Fitting a nanobody to a helical face of a STAS domain protein

A protein surface rich in alanine poses an awkward problem of recognition. Methyl groups offer no side-chain hydrogen bonds and contribute to binding only when a partner comes very close. The site considered here, on a STAS domain-containing protein from Micromonospora, combines such helical surface with leucine, valine and a scattering of polar and charged groups. The binder is a nanobody (VHH).

Target sequence: MPVLATCAEIQDPQTIHHAVETMHFLAPLDEARALQAIAAVVPSNGPYASDSLAGDFLMPYLQRLLAEQRHLVLVDLVGVAAFRHLLDVFAAAGNGTALALAYSFADVFR

Starting nanobody: DVQLVESGGGLVQPGGSLRLSCAASESITNANILAWYRQGPGEQRELVAVIIGRSTTNYADSVKGRFTISRDNAKNMVYLLMSNLRPEDTAVYYCNRFLGSPWGQGTQVTVSS

The structures and outcomes below reflect how a predictive model sees the interface, and none comes from an experiment. Residues are numbered sequentially along each chain, without antibody numbering conventions. All edits are in the binder, and each variant is built on and compared with the reference, the best design so far.

1. I33P+I52L alters CDR1 and CDR2 of the starting design, which the model cannot place reliably, so neither isoleucine has known partners. The variant scores below the reference and is also left without a dependable pose. Proline restricts the backbone and leucine moves a side-chain branch, but no contacts are available to explain the result.

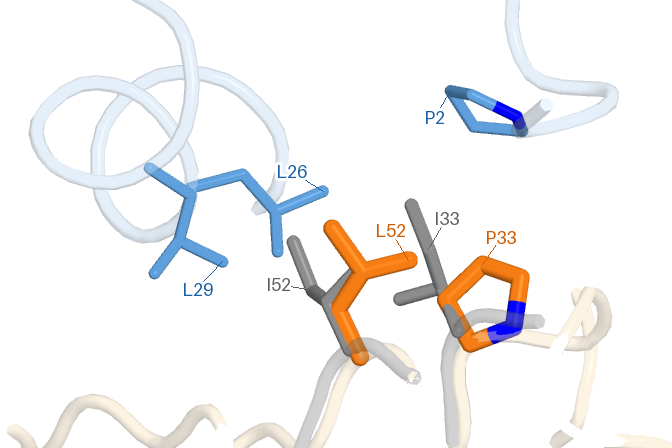
I52L and I33P near target Pro2, Leu26 and Leu29, with the old binder laid onto the new pose and, as in all close-ups, old side chains gray, new ones orange and target residues blue. Here and below, any dashes link polar atoms that lie close in one sampled model; the discussion ignores those that don't recur across predictions.

2. V50I+R54F enlarges a CDR2 valine and trades an arginine for an aromatic ring, again at positions with no established contacts. The variant underperforms in silico. Its placement remains uncertain, and the added hydrophobic bulk brings no evident benefit.

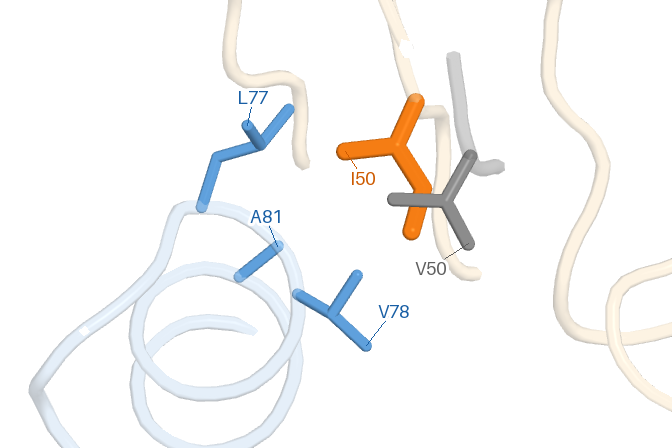
V50I beside target Leu77, Val78 and Ala81.

3. I33V+T56A trims two side chains whose partners are likewise undefined. The modelled interaction gets much stronger, and this variant becomes the reference. A credible complex emerges, with binder Val33 against target Ala40 and binder Ala56 against target Arg84 and His85. Smaller side chains may let the loops approach the helices more closely, although the two edits cannot be credited separately.

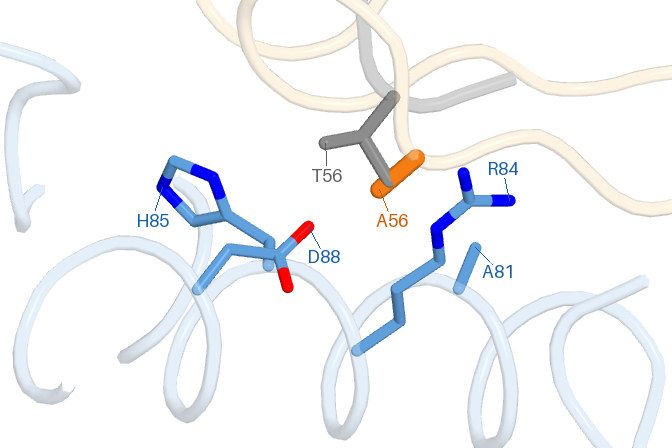
T56A with target Ala81, Arg84, His85 and Asp88.

4. T29S+V50P+S55H changes Thr29, which grazes target Glu9, Val50, which rests on target Leu77, and Ser55, which brushes target Arg84. By the model, the variant is far less likely to bind, and it has no reliable pose. Proline removes a backbone NH and could distort the strand leading into CDR2, making it a plausible but unproven culprit.

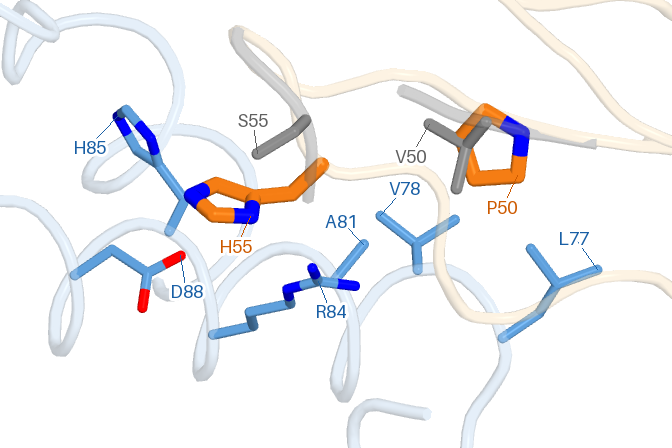
V50P and S55H, laid onto the earlier design's pose, near target Leu77, Val78, Arg84 and His85.

5. S55H+F98Y replaces the serine that skims target Arg84 and adds a hydroxyl to Phe98, a CDR3 residue lying against target Gln36, Ala37 and Ala40. The result is inferior by the score. His55 makes a backbone hydrogen bond to target Arg84, while Tyr98 hydrogen-bonds to target Gln36 and touches target Val78. However, binder Asn32 loses its hydrogen bond to target His85, and binder Ile52 leaves target Ala39. The new bonds apparently fail to repay those losses.

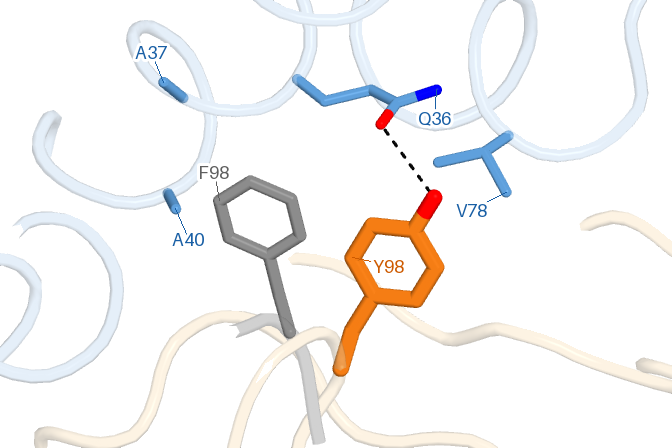
F98Y among target Gln36, Ala37, Ala40 and Val78.

6. I52S+A56V+N58F acts on CDR2. Ile52 nestles among target Ala39, Ala81, Ala82 and His85, Ala56 meets target Arg84 and His85, and Asn58 hydrogen-bonds to the backbone of target Leu77 while touching target Val80. The variant scores far below the reference, and the model can no longer settle on a complex. Lost nonpolar contact at 52, crowding at 56 and a missing hydrogen bond at 58 could each contribute.

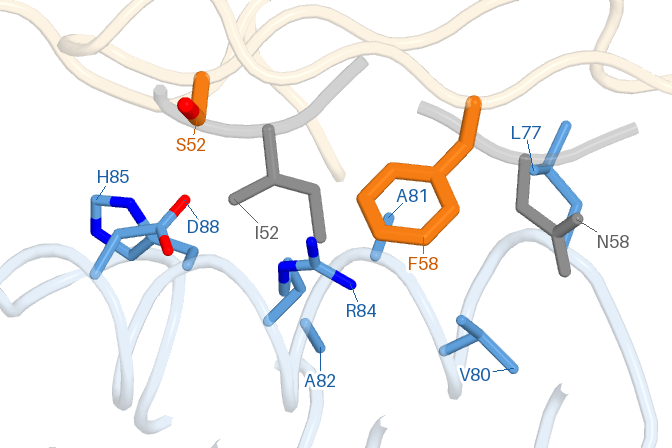
N58F and I52S with target Leu77, Val80, Ala81, Ala82 and His85.

7. V33I+F98P restores the original isoleucine where Val33 touches target Ala40, and removes the ring lying along target Gln36, Ala37 and Ala40. The modelled interaction gets much weaker. Ile33 reaches target Gln36 as well as Ala40, and binder Leu99 also meets that glutamine, but Pro98 only grazes it. Binder Glu26 comes close to the like charge of target Glu9, while the bond from binder Asn32 to target His85 and the contact of binder Ile52 with target Ala39 disappear. Poorer packing and repulsion probably both matter.

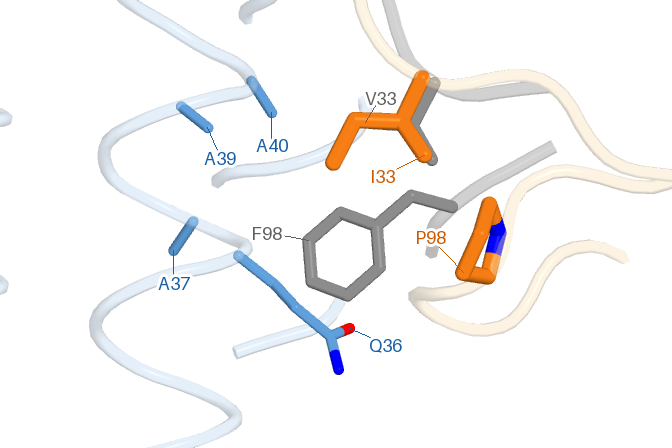
V33I and F98P opposite target Gln36, Ala37, Ala39 and Ala40.

8. S55Y+N58S enlarges the serine at the edge of target Arg84 and shortens the asparagine that bonds to the backbone of target Leu77 and touches target Val80. This variant underperforms by a wide margin in silico. Tyr55 makes only glancing contact with target Arg84 and Asp88. Ser58 keeps the hydrogen bond and touches target Ala81 in place of Val80. Such modest differences do not explain so large a drop.

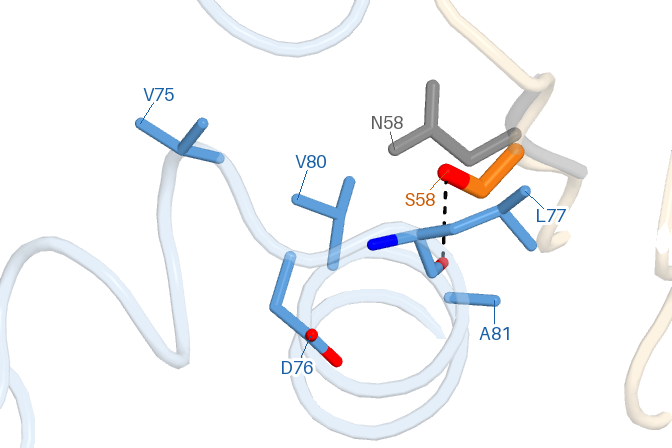
N58S near target Asp76, Leu77, Val80 and Ala81.

9. N32D+F98Y puts a charge on Asn32, which hydrogen-bonds to target His85 and the backbone of target Ala39, Ala40 and Val42. It also revisits the phenylalanine beside target Gln36, Ala37 and Ala40. The variant is superior by the score and becomes the reference. The pose shifts, leaving Asp32 without a steady partner and Tyr98 against target Val78. Binder Val50 and Ile52 also gain that valine, and Ile52 adds target Ala40. Binder Val33, Ile52 and Ala56 give up target Ala40, His85 and Arg84, respectively. A better nonpolar fit may outweigh the lost hydrogen bonds. F98Y also appears in variant 5, so it is no guarantee of improvement.

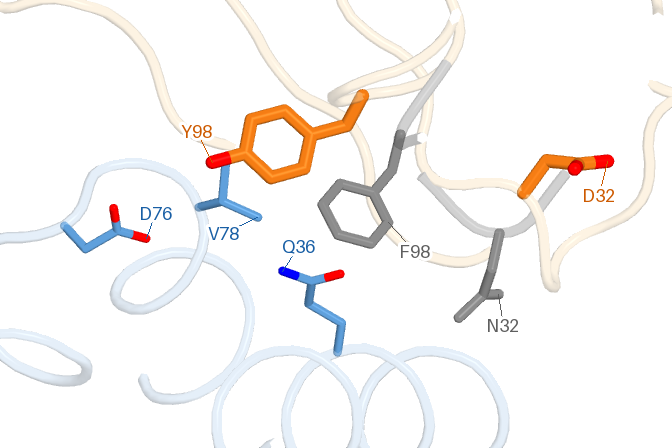
N32D and F98Y with target Gln36, Asp76 and Val78, the old binder laid onto the new pose.

10. A56S+N58I adds a hydroxyl to the alanine touching target His85 and replaces the asparagine that now lies against target Leu77 and Ala81, still bonded to the leucine's backbone. Binding becomes far less likely, by the model, and no trustworthy pose remains. An isoleucine side chain cannot supply that hydrogen bond, and serine may be a poor fit where a methyl group suffices.

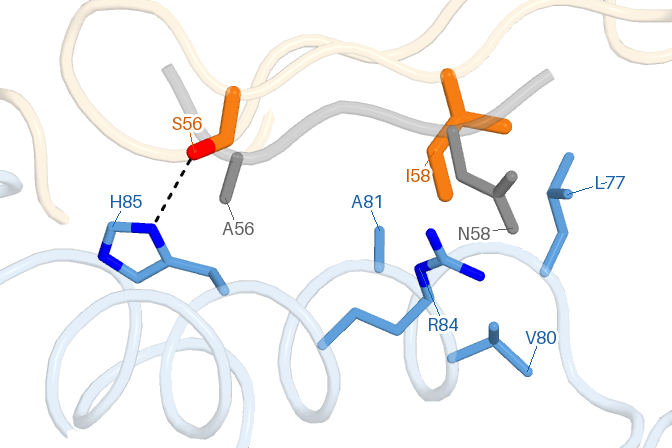
N58I and A56S beside target Leu77, Ala81, Arg84 and His85.

11. V50F+N58V+Y98A changes Val50, which touches target Leu77 and Val78, Asn58, bonded to the backbone of that leucine, and Tyr98, which rests on that valine. The variant falls far below the reference in score and cannot be docked with confidence. Adding a ring at one position, removing one at another and deleting an amide probably disrupts the fit around this hydrophobic patch.

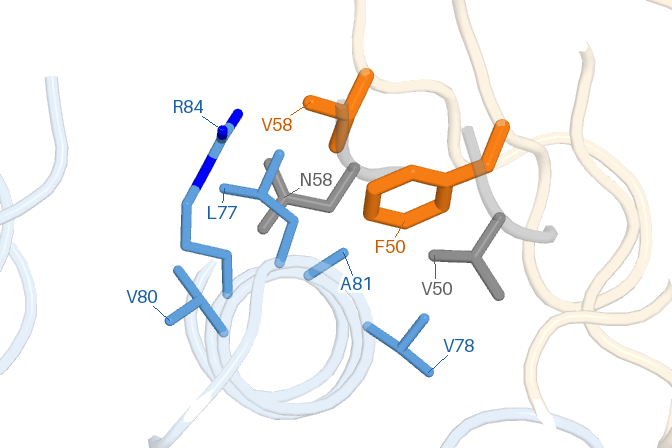
V50F and N58V with target Leu77, Val78, Val80 and Ala81.

12. I52Y+R54M replaces Ile52, now surrounded by target Gln36, Ala39, Ala40, Val78, Ala81 and Ala82, and Arg54, which forms a salt bridge with target Glu9. The modelled interaction weakens sharply, and the pose becomes indeterminate. Tyrosine is probably too large for the alanine-lined hollow, and methionine cannot pair with a carboxylate.

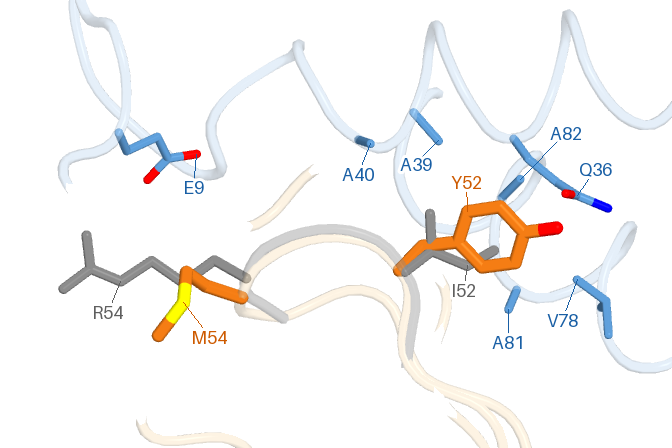
I52Y and R54M, laid onto the earlier design's pose, near target Glu9, Ala39, Ala40, Val78 and Ala82.

13. R54K+N58E keeps a positive charge at the position paired with target Glu9 and puts an acid in place of the amide bonded to the backbone of target Leu77. The variant is markedly inferior by the score. Lys54 finds no lasting contact. Glu58 touches target Leu77, Val80 and Ala81 and forms a salt bridge with target Arg84, but the backbone bond is gone, as is one from binder Ser55 to target Ser44. The new ion pair seems poor compensation, and charge alone appears insufficient at 54.

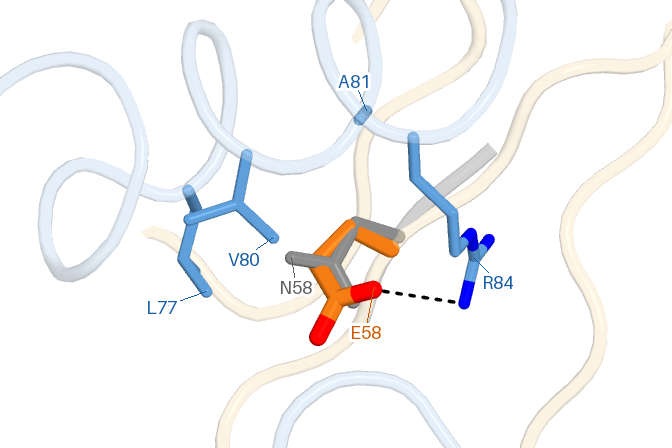
N58E with target Leu77, Val80, Ala81 and Arg84.

14. N30S+S55H+L99N changes Asn30, lightly touching target Glu9 and Ala40, Ser55, hydrogen-bonded to target Ser44, and Leu99, which has no steady partner. The variant outperforms the reference in silico and takes its place. Ser30 and Asn99 make no persistent contact, whereas His55 hydrogen-bonds to target Glu9 and Ser44 and lies against target Pro43 and His85. Binder Arg54 exchanges its salt bridge for a hydrogen bond to the backbone of target Cys7, and binder Asp32 and Val33 meet target Ala40 and Gln36, respectively. Histidine is the likeliest contributor, though it is not isolated. Its presence in the unsuccessful variants 4 and 5 suggests that it may need the shifted pose.

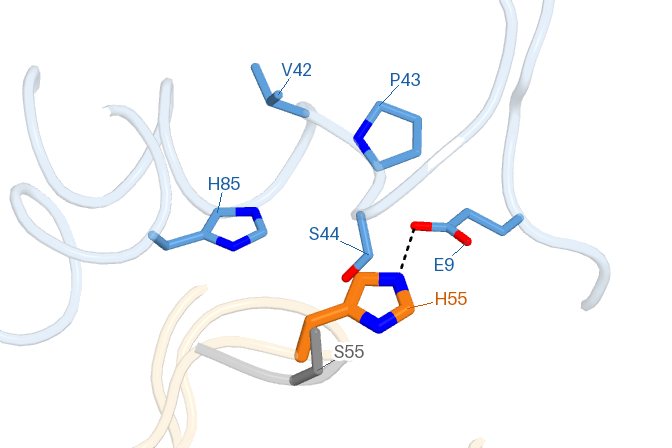
S55H with target Glu9, Val42, Pro43, Ser44 and His85.

15. I52F+H55L replaces the isoleucine in the target's alanine-lined hollow and the histidine bonded to target Glu9 and Ser44. By the model, this variant is much less likely to bind, and its placement is unresolved. A rigid phenyl ring may overfill the hollow, while leucine offers nothing to either polar partner.

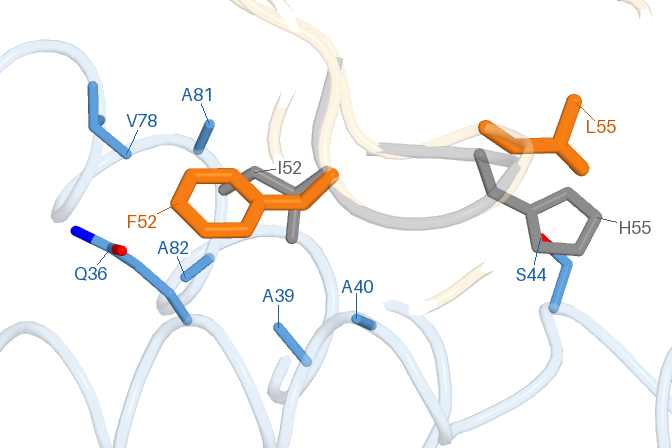
I52F and H55L, laid onto the earlier design's pose, near target Ala39, Ala40, Ser44, Val78 and Ala82.

16. A56D+T57F alters Ala56, in contact with target His85, and Thr57, whose backbone hydrogen-bonds to target Arg84. The variant scores well below the reference, a large drop that leaves no reliable complex. Aspartate may be too bulky for this close approach and could be repelled by nearby target Asp88. Phenylalanine retains the backbone groups but might displace them.

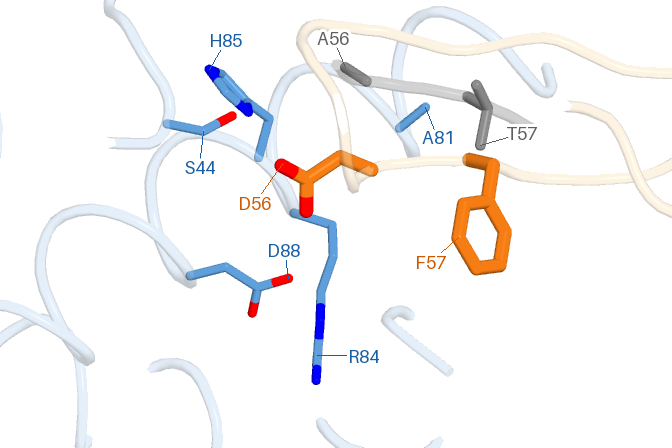
A56D and T57F with target Ser44, Arg84, His85 and Asp88.

17. V33T+V50D+Y98M changes Val33, against target Gln36, Val50, against target Leu77 and Val78, and Tyr98, also against target Val78. The modelled interaction gets far weaker. In an altered pose, Thr33 hydrogen-bonds to target Gln36, Met98 covers target Leu77, Val78 and Ala81, and binder residues 55 and 57 make new hydrogen bonds to target Ser44. Yet Asp50 merely skims target Ala81, and binder Asp32, Leu47 and Ile52 lose target Ala40, Leu77 and Gln36, respectively. The cost of bringing a carboxylate to a hydrophobic patch is a likely cause.

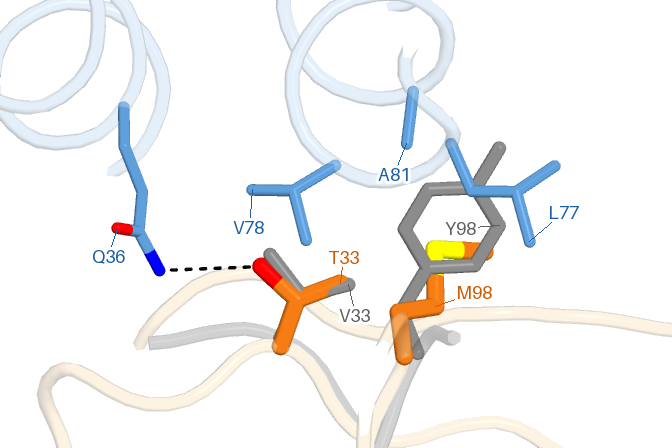
Y98M and V33T with target Gln36, Leu77, Val78 and Ala81, the old binder laid onto the new pose.

18. H55S+A56T returns two positions to their starting residues, removing the histidine bonded to target Glu9 and Ser44 and the alanine against target His85. The variant underperforms heavily in silico. Thr56 gains a hydrogen bond to target His85, but Ser55 scarcely reaches target Ser44. Binder Arg54 loses its bond to target Cys7, and binder Asp32 and Ile52 lose target Ala40 and Gln36, respectively. The pattern suggests that these neighbours help seat the whole loop.

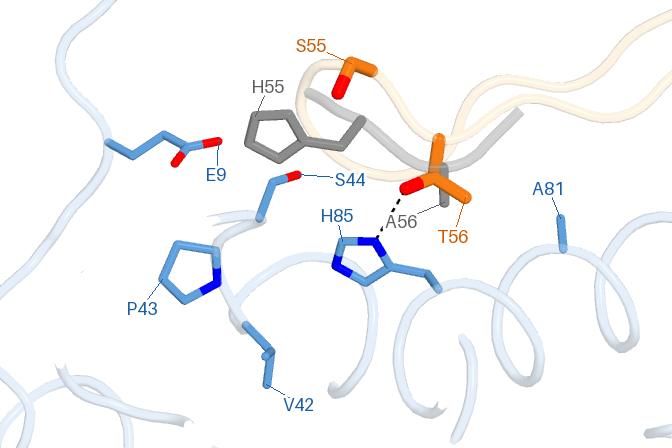
H55S and A56T with target Glu9, Pro43, Ser44 and His85.

19. V50I+I52L+G53I modifies Val50 on target Leu77 and Val78, Ile52 in the hollow, and Gly53, which just reaches target Ala40. The result is greatly inferior by the score, with no dependable pose. The first two edits are conservative but change shape, and replacing glycine adds bulk and restricts the backbone. Any of them could prevent a close fit.

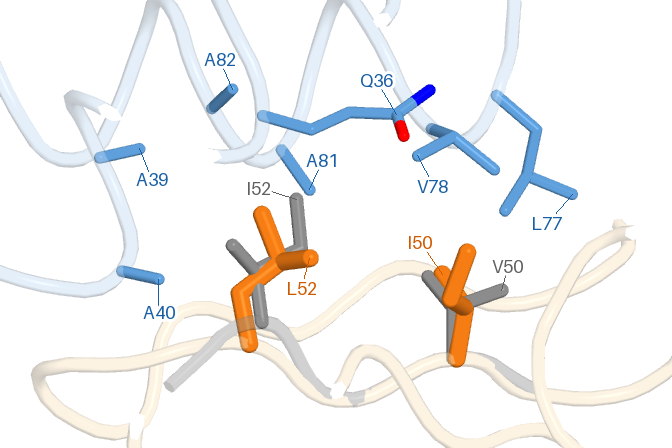
I52L and V50I, laid onto the earlier design's pose, near target Ala39, Ala40, Leu77, Val78 and Ala81.

The best design overall is variant 14, which carries N30S+N32D+I33V+S55H+T56A+F98Y+L99N. It scores far above the starting nanobody and has a confidently predicted interface.

Final nanobody: DVQLVESGGGLVQPGGSLRLSCAASESITSADVLAWYRQGPGEQRELVAVIIGRHATNYADSVKGRFTISRDNAKNMVYLLMSNLRPEDTAVYYCNRYNGSPWGQGTQVTVSS

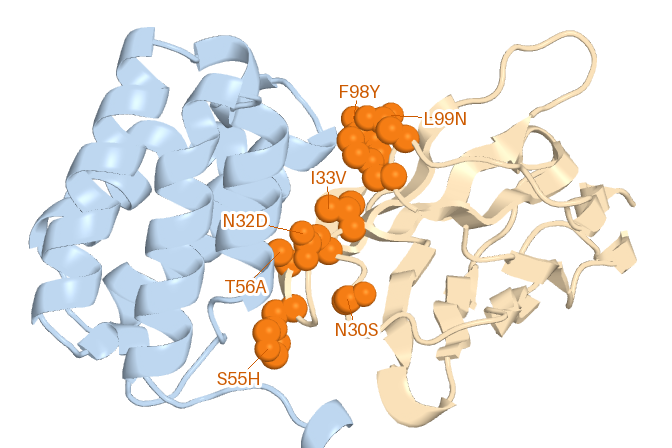
The whole final complex, with the target pale blue, the binder pale orange and side chains that differ from the start shown as orange spheres.

Because edits always come in groups, the preferences of single positions remain inferences. The predictions favor an interface carried mainly by CDR2, with a closely fitted aliphatic centre. Binder Ile52 fills the hollow formed by target Gln36, Ala39, Ala40, Val78, Ala81 and Ala82. Binder Val50, framework Leu47 and the aromatic Tyr98 cover the patch at target Leu77 and Val78. Small side chains suit the close approaches, with binder Val33 at target Gln36 and binder Ala56 at target His85, while binder Asp32 rests on target Ala40.

Around this centre, the predictions favor well-placed polar groups. Binder His55 bridges target Glu9 and Ser44, binder Arg54 reaches the backbone of target Cys7, and binder Asn58 bonds to the backbone of target Leu77. The backbone of binder Thr57 engages target Arg84.

They disfavor aromatic bulk or even modest reshaping at 50 and 52, a charge at 50, anything larger than alanine at 56, replacement of Arg54 or Asn58, and proline at 33, 50 or 98. In these models, an extra hydrogen bond or salt bridge does not pay when it comes at the expense of the surrounding fit.